Biochemist: The target is a KilA-N DNA-binding domain-containing protein from a Bacteroidales bacterium.

Target sequence: MKYFTLIQRVKRVTFEIRIMEMEGDISLFLAIEKMMQESLFMHQGKLVVKDVDLAAIYGVKVTDLRTKIRENISRFPSDFMIETCKGEYALTEPGILMLGGLLRSERARRVHMQFIEYFVHLLHDNGMSVFDLIKTVKNEL

Starting minibinder: SEIQALVRLASFYRKEGDYEKLYPAVKELASVLKKRISEGNYNEEDKQLLDELTELLPMLFDKIEEEEEENQ

Structural biologist: All structures and binding outcomes here are computed rather than measured.

Biochemist: The first trial is E52D, in the binder's third helix, where Glu52 rests against target Ile134. What happens?

Structural biologist: Predicted affinity is essentially unchanged, so the starting design remains the reference, our best so far. Asp52 still touches Ile134, suggesting that this contact doesn't need the extra methylene.

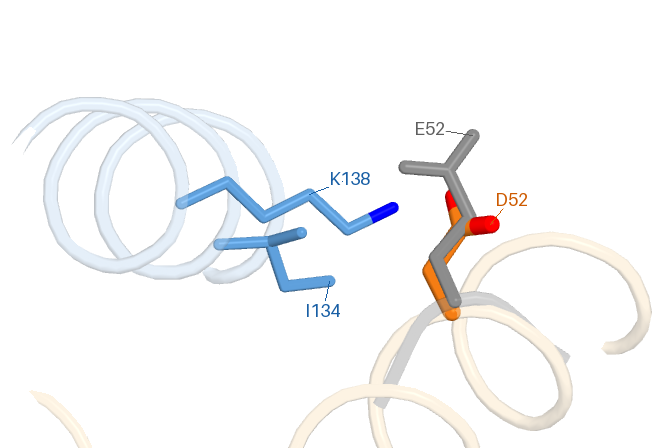
E52D beside target Ile134 and Lys138, with the old side chain gray, the new one orange and target residues blue. The close-ups each come from a single predicted structure, whose polar contacts are dashed; the discussion ignores those that don't recur across predictions.

Biochemist: E28D makes the same shortening in the second helix, where Glu28 lies against target Ile26.

Structural biologist: Here predicted affinity is lower, and we keep Glu28. The variant has no reliable docked structure. Aspartate may offer Ile26 too little nonpolar surface, and it is also a poorer helix former.

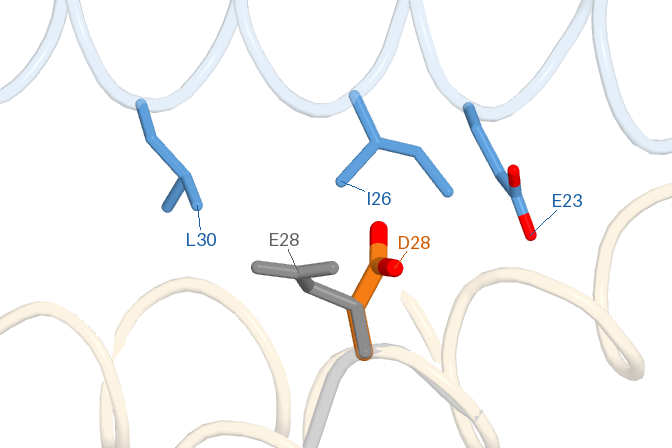
E28D, overlaid on the reference pose, with target Glu23, Ile26 and Leu30.

Biochemist: What about L29P+L56I? Leu29 in the second helix contacts target Val130, and Leu56 in the third meets target Ile134, Val137 and Lys138.

Structural biologist: Predicted affinity is much lower, so neither stays. No dependable binding mode emerges. Proline lacks the backbone NH that a helix needs, making it the likelier culprit, but isoleucine's branching could also disturb the fit.

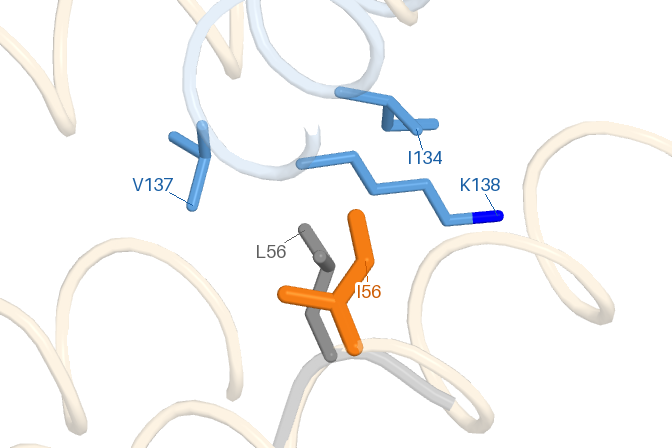
L56I, overlaid on the reference pose, with target Ile134, Val137 and Lys138.

Biochemist: E28Y puts an aromatic ring where the binder's glutamate touches target Ile26.

Structural biologist: That gives higher predicted affinity and becomes the reference. Tyr28 spreads across target Glu23, Ile26, Ser27 and Leu30. The ring probably covers nonpolar surface that glutamate cannot, while removing a negative charge near Glu23. Binder Arg8 also gains a salt bridge to target Glu33, and binder Leu9 reaches Ile26.

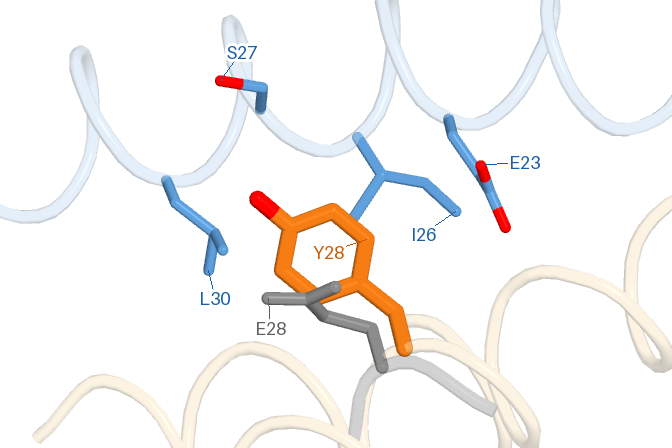
E28Y with target Glu23, Ile26, Ser27 and Leu30.

Biochemist: L53W adds a ring in the third helix, where Leu53 sits against target Val130 and Ile134.

Structural biologist: Leucine stays, because predicted affinity is far lower. The complex is too uncertain to read contacts from, but tryptophan plausibly overfills a space that leucine already occupies well.

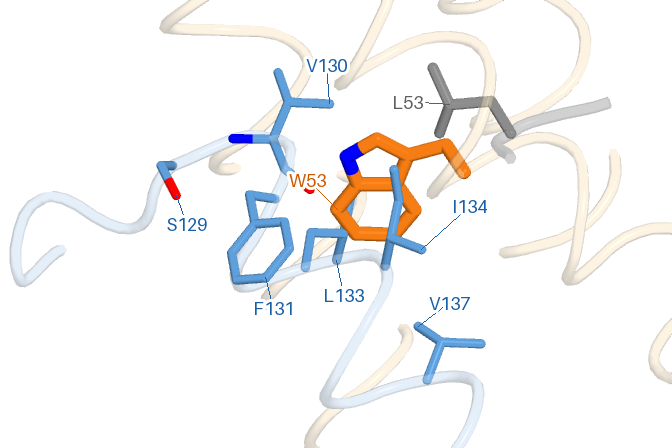
L53W, overlaid on the reference pose, with target Val130, Phe131, Leu133, Ile134 and Val137.

Biochemist: In the second helix, Lys27 forms a salt bridge with target Glu23. How does K27R fare?

Structural biologist: Predicted affinity is higher, and Arg27 joins Tyr28 in the reference. It keeps the bridge to Glu23 and adds one to target Glu16. Arginine's broad guanidinium group seems better able to span these acids than lysine's single amino group.

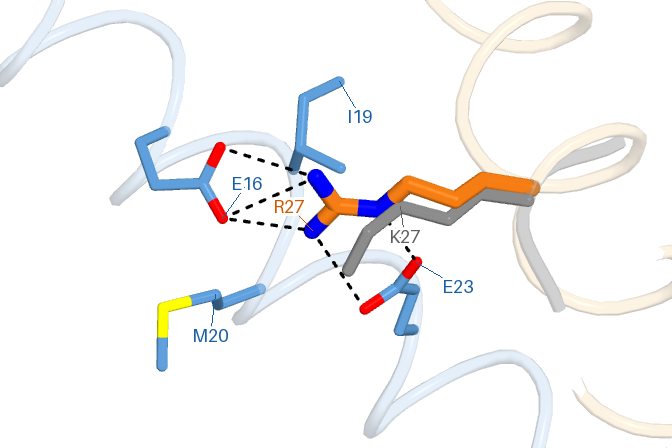
K27R with target Glu16, Ile19, Met20 and Glu23.

Biochemist: Next is R8Y+L29M. Arg8, in the first helix, pairs with target Glu33 and touches target Asp125, while Leu29 contacts target Val130.

Structural biologist: The pair has lower predicted affinity and is dropped. Tyr8 still touches Asp125 but cannot form the salt bridge, and Met29 meets target Leu133 instead of Val130. Binder Leu53 and Leu56 lose contact with Val130 and Ile134, respectively, although new contacts form at target Lys138. Either the lost charge pair or the shifted packing could be responsible.

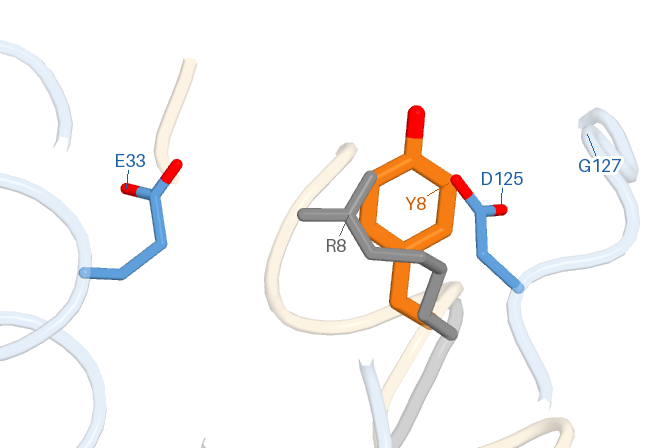
R8Y with target Glu33, Asp125 and Gly127.

Biochemist: L49N places a polar group in the third helix, where Leu49 touches target Val130 and Phe131.

Structural biologist: Predicted affinity hardly moves, and the reference keeps leucine. Asn49 holds on to Val130 and trades Phe131 for target Ile134. Salt bridges appear from binder Glu52 to target Lys138 and binder Glu68 to target Arg18. These may compensate, or position 49 may simply contribute little.

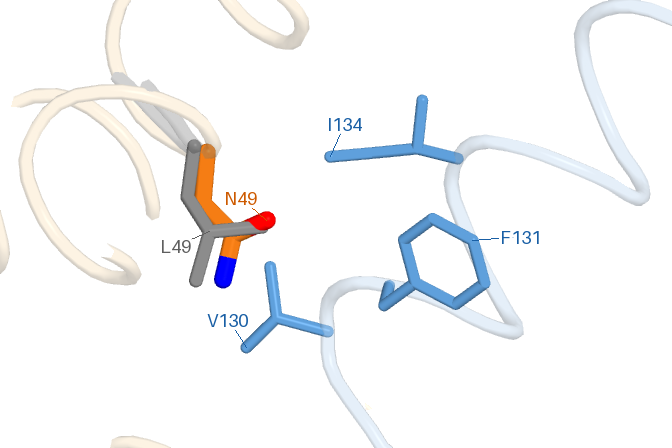
L49N with target Val130, Phe131 and Ile134.

Biochemist: And R27Y+Y28E? Arg27 bridges target Glu16 and Glu23, and Tyr28 covers target Glu23, Ile26, Ser27 and Leu30.

Structural biologist: We get much lower predicted affinity and retain neither. Tyr27 finds no stable contact with the target. Glu28 still touches Ile26, but brings its negative charge close to Glu23, which has lost its arginine partner. Both substitutions probably hurt, and a tyrosine one position over seems no replacement for Tyr28.

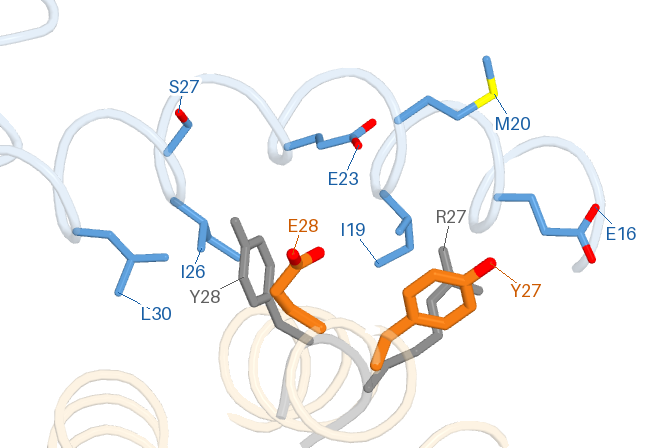
R27Y+Y28E with target Glu16, Glu23, Ile26, Ser27 and Leu30.

Biochemist: A10Y enlarges a first-helix alanine that lies against target Leu133.

Structural biologist: Predicted affinity is far lower, so Ala10 stays. The variant cannot be placed with confidence. If a methyl group already reaches Leu133, there is presumably no room for a ring.

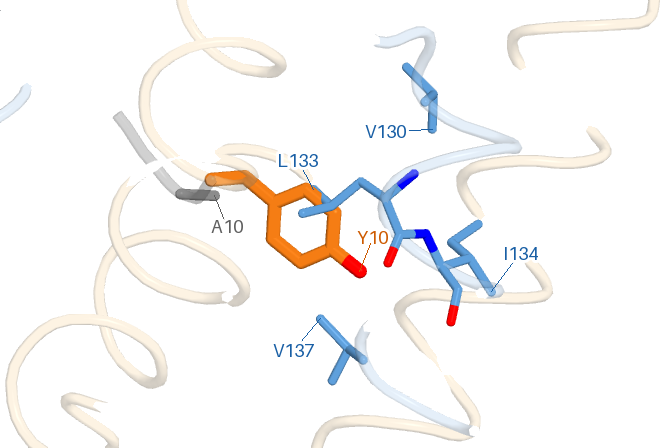
A10Y, overlaid on the reference pose, with target Val130, Leu133, Ile134 and Val137.

Biochemist: Ala5, in the same helix, only grazes target Leu30 and Glu33. What does A5R do?

Structural biologist: It leaves predicted affinity much lower and is discarded. Yet Arg5 lies against Glu33 and forms a salt bridge with it, so the contacts don't explain the loss. An added charge pair is no guarantee of improvement.

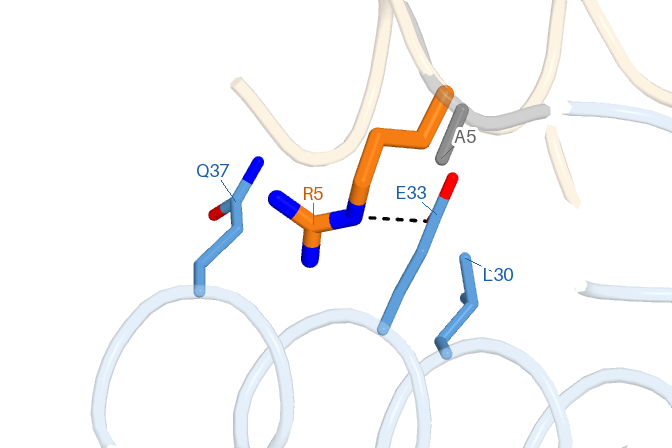
A5R with target Leu30, Glu33 and Gln37.

Biochemist: Next door, binder Leu6 rests on target Leu30, and the trial is L6K.

Structural biologist: With lysine, predicted affinity is far lower, so the reference stands. No trustworthy pose results. The likely cost is replacing a leucine-to-leucine contact with a charged group that prefers water.

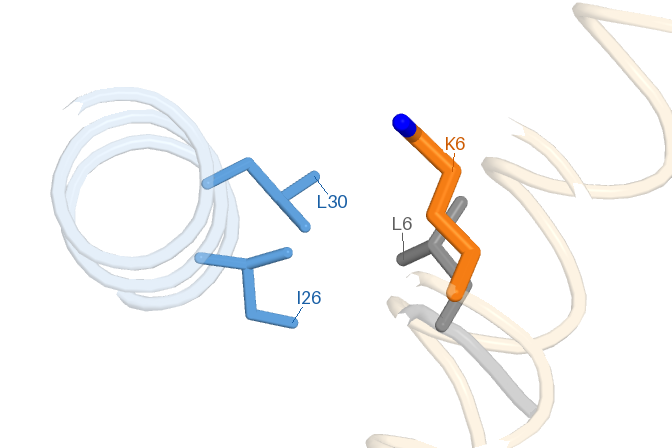
L6K with target Ile26 and Leu30.

Biochemist: How about A25L? Ala25, in the second helix, just brushes target Ile26.

Structural biologist: Predicted affinity is much lower, and alanine is retained. The docking is uncertain, so I can only infer that leucine crowds Ile26 or the binder's own helices. A light contact need not mean spare room.

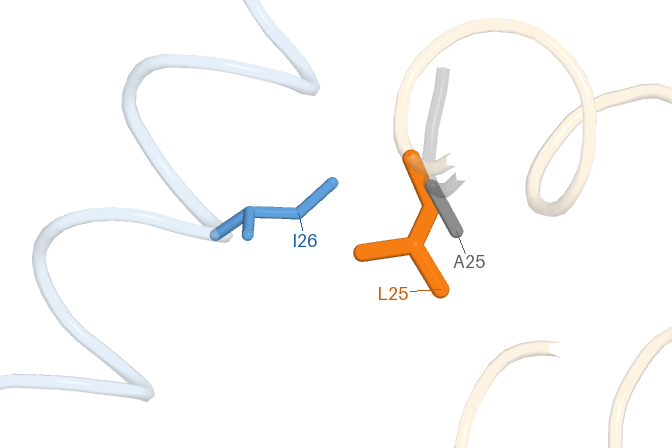
A25L, overlaid on the reference pose, with target Ile26.

Biochemist: Now A5S+P24A. Ala5 skims target Leu30 and Glu33, and Pro24, in the second helix, touches target Ile19 and Met22.

Structural biologist: Together they give much higher predicted affinity, and both enter the reference. Ser5 hydrogen-bonds to Glu33, while Ala24 keeps only the Met22 contact. Binder Glu20 and Lys21 now reach Met22 too, and Glu20 pairs with target Arg18. Serine adds a polar contact with little bulk, and removing proline may let the helix settle, but neither is tested alone, so the credit can't be divided.

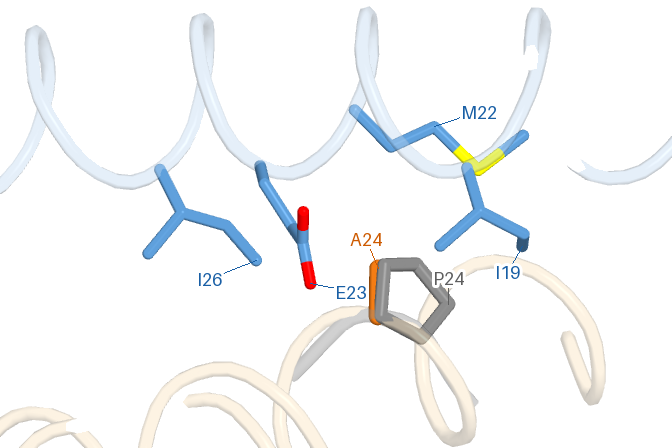
P24A with target Ile19, Met22, Glu23 and Ile26.

Biochemist: In E16K+L49I, the binder's own Glu16, in the first helix, has no persistent target contact, and Leu49 meets target Val130 and Phe131.

Structural biologist: Predicted affinity is about the same, and the reference doesn't change. Lys16 makes no lasting contact either, and Ile49 keeps both partners, with some reshuffling nearby. Alongside the asparagine result, this suggests that position 49 is tolerant.

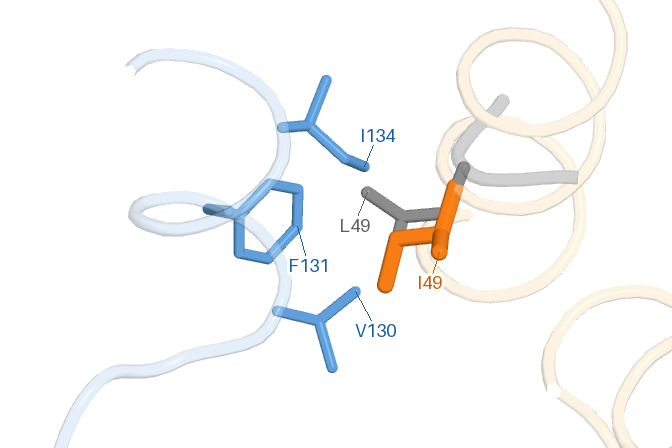
L49I with target Val130, Phe131 and Ile134.

Biochemist: What of S5R+E20M? Ser5 hydrogen-bonds to target Glu33. Glu20, in the second helix, bridges to target Arg18 and touches target Met22.

Structural biologist: Predicted affinity is lower, so Ser5 and Glu20 stay. Arg5 pairs with Glu33 and hydrogen-bonds to the backbone of target Leu30. Met20 contacts target Phe15, Arg18, Ile19 and Met22, but gives up the salt bridge. Arginine's earlier showing at position 5 makes it a suspect, though the lost bridge may matter too.

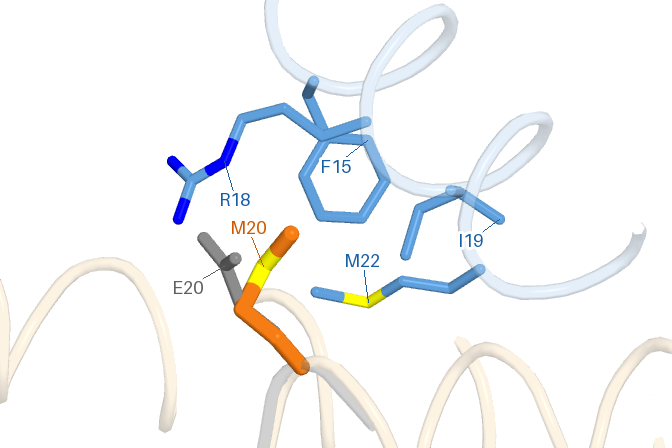
E20M with target Phe15, Arg18, Ile19 and Met22.

Biochemist: Then F12I+M59F. Phe12 in the first helix leans on target His121, and Met59 in the third touches target Lys138 and Leu141.

Structural biologist: Much lower predicted affinity rules this pair out, and there is no convincing bound structure. Isoleucine may miss the flat contact a ring offers histidine, or phenylalanine may be too rigid for methionine's place. This trial can't distinguish them.

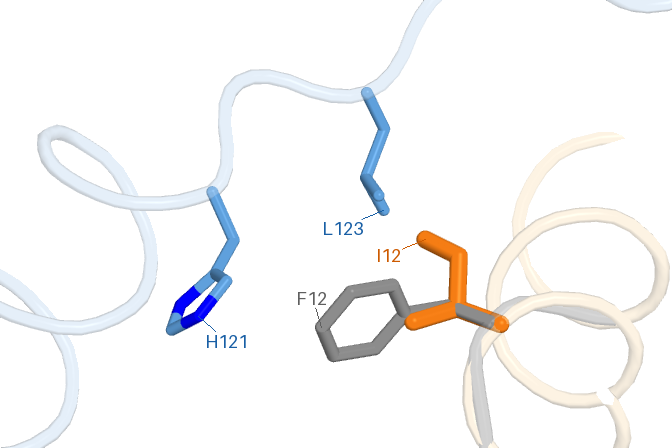
F12I, overlaid on the reference pose, with target His121 and Leu123.

Biochemist: And E20F+L60I? Glu20 engages target Arg18 and Met22, while Leu60, in the third helix, contacts target Leu141.

Structural biologist: The result is lower predicted affinity, and neither is kept. Phe20 covers target Phe15, Arg18, Ile19 and Met22 without a salt bridge. Ile60 shifts from Leu141 to target Val137, and binder Phe61 loses target Arg12. Both nonpolar replacements of Glu20 accompany a decline, hinting that its charge matters, but each comes with another substitution.

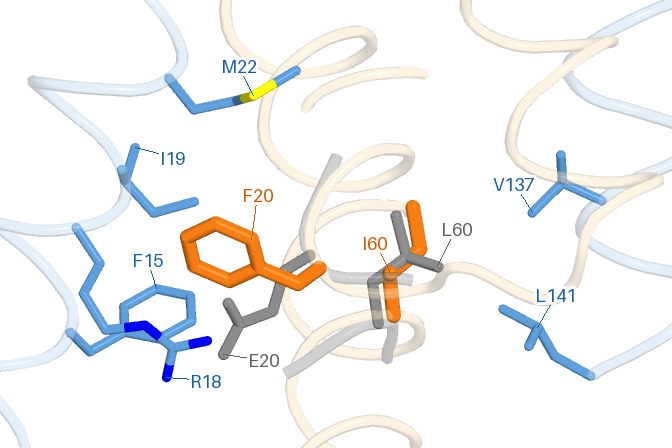
E20F+L60I with target Phe15, Arg18, Ile19, Met22, Val137 and Leu141.

Biochemist: Which design comes out best overall?

Structural biologist: The one carrying A5S+P24A+K27R+E28Y, with a confidently modelled interface and much higher predicted affinity than the start.

Final minibinder: SEIQSLVRLASFYRKEGDYEKLYAAVRYLASVLKKRISEGNYNEEDKQLLDELTELLPMLFDKIEEEEEENQ

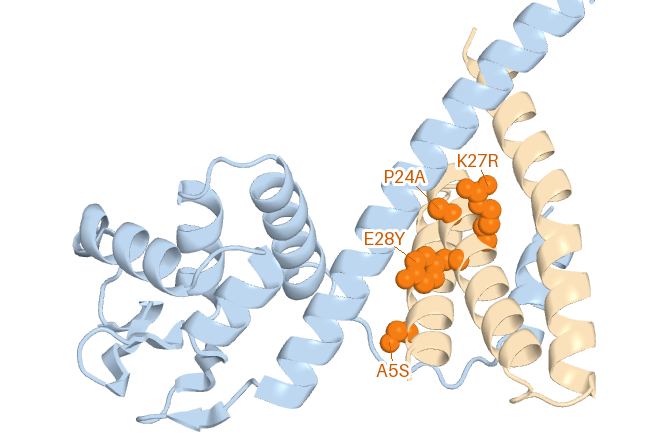
The whole final complex, with the target pale blue, the binder pale orange and side chains that differ from the start as orange spheres.

Biochemist: So what does this target want from a binder?

Structural biologist: The predictions favor closely fitted nonpolar contacts on two target surfaces. On one, binder Leu6 meets Leu30, and Tyr28 covers the stretch from Glu23 to Leu30. On the other, binder Ala10 meets Leu133, and Leu53 meets Val130 and Ile134. Binder Leu29, Leu56, Met59 and Leu60 extend that surface's coverage, and Phe12 meets target His121, though these are changed only in pairs.

Around this packing, they favor well-placed polar groups: Arg27 between target Glu16 and Glu23, and probably Arg8 at target Glu33 and Glu20 at target Arg18. Small residues suit binder positions 5 and 24, with serine and alanine favored as a pair. Positions 16, 49 and 52 tolerate the changes tried.

They disfavor bulky residues at binder positions 10 and 25, tryptophan at 53, arginine at 5, lysine at 6, an acid at 28 and probably proline within the second helix. Extra contacts alone don't ensure higher predicted affinity; the side chain's size and charge have to suit the site.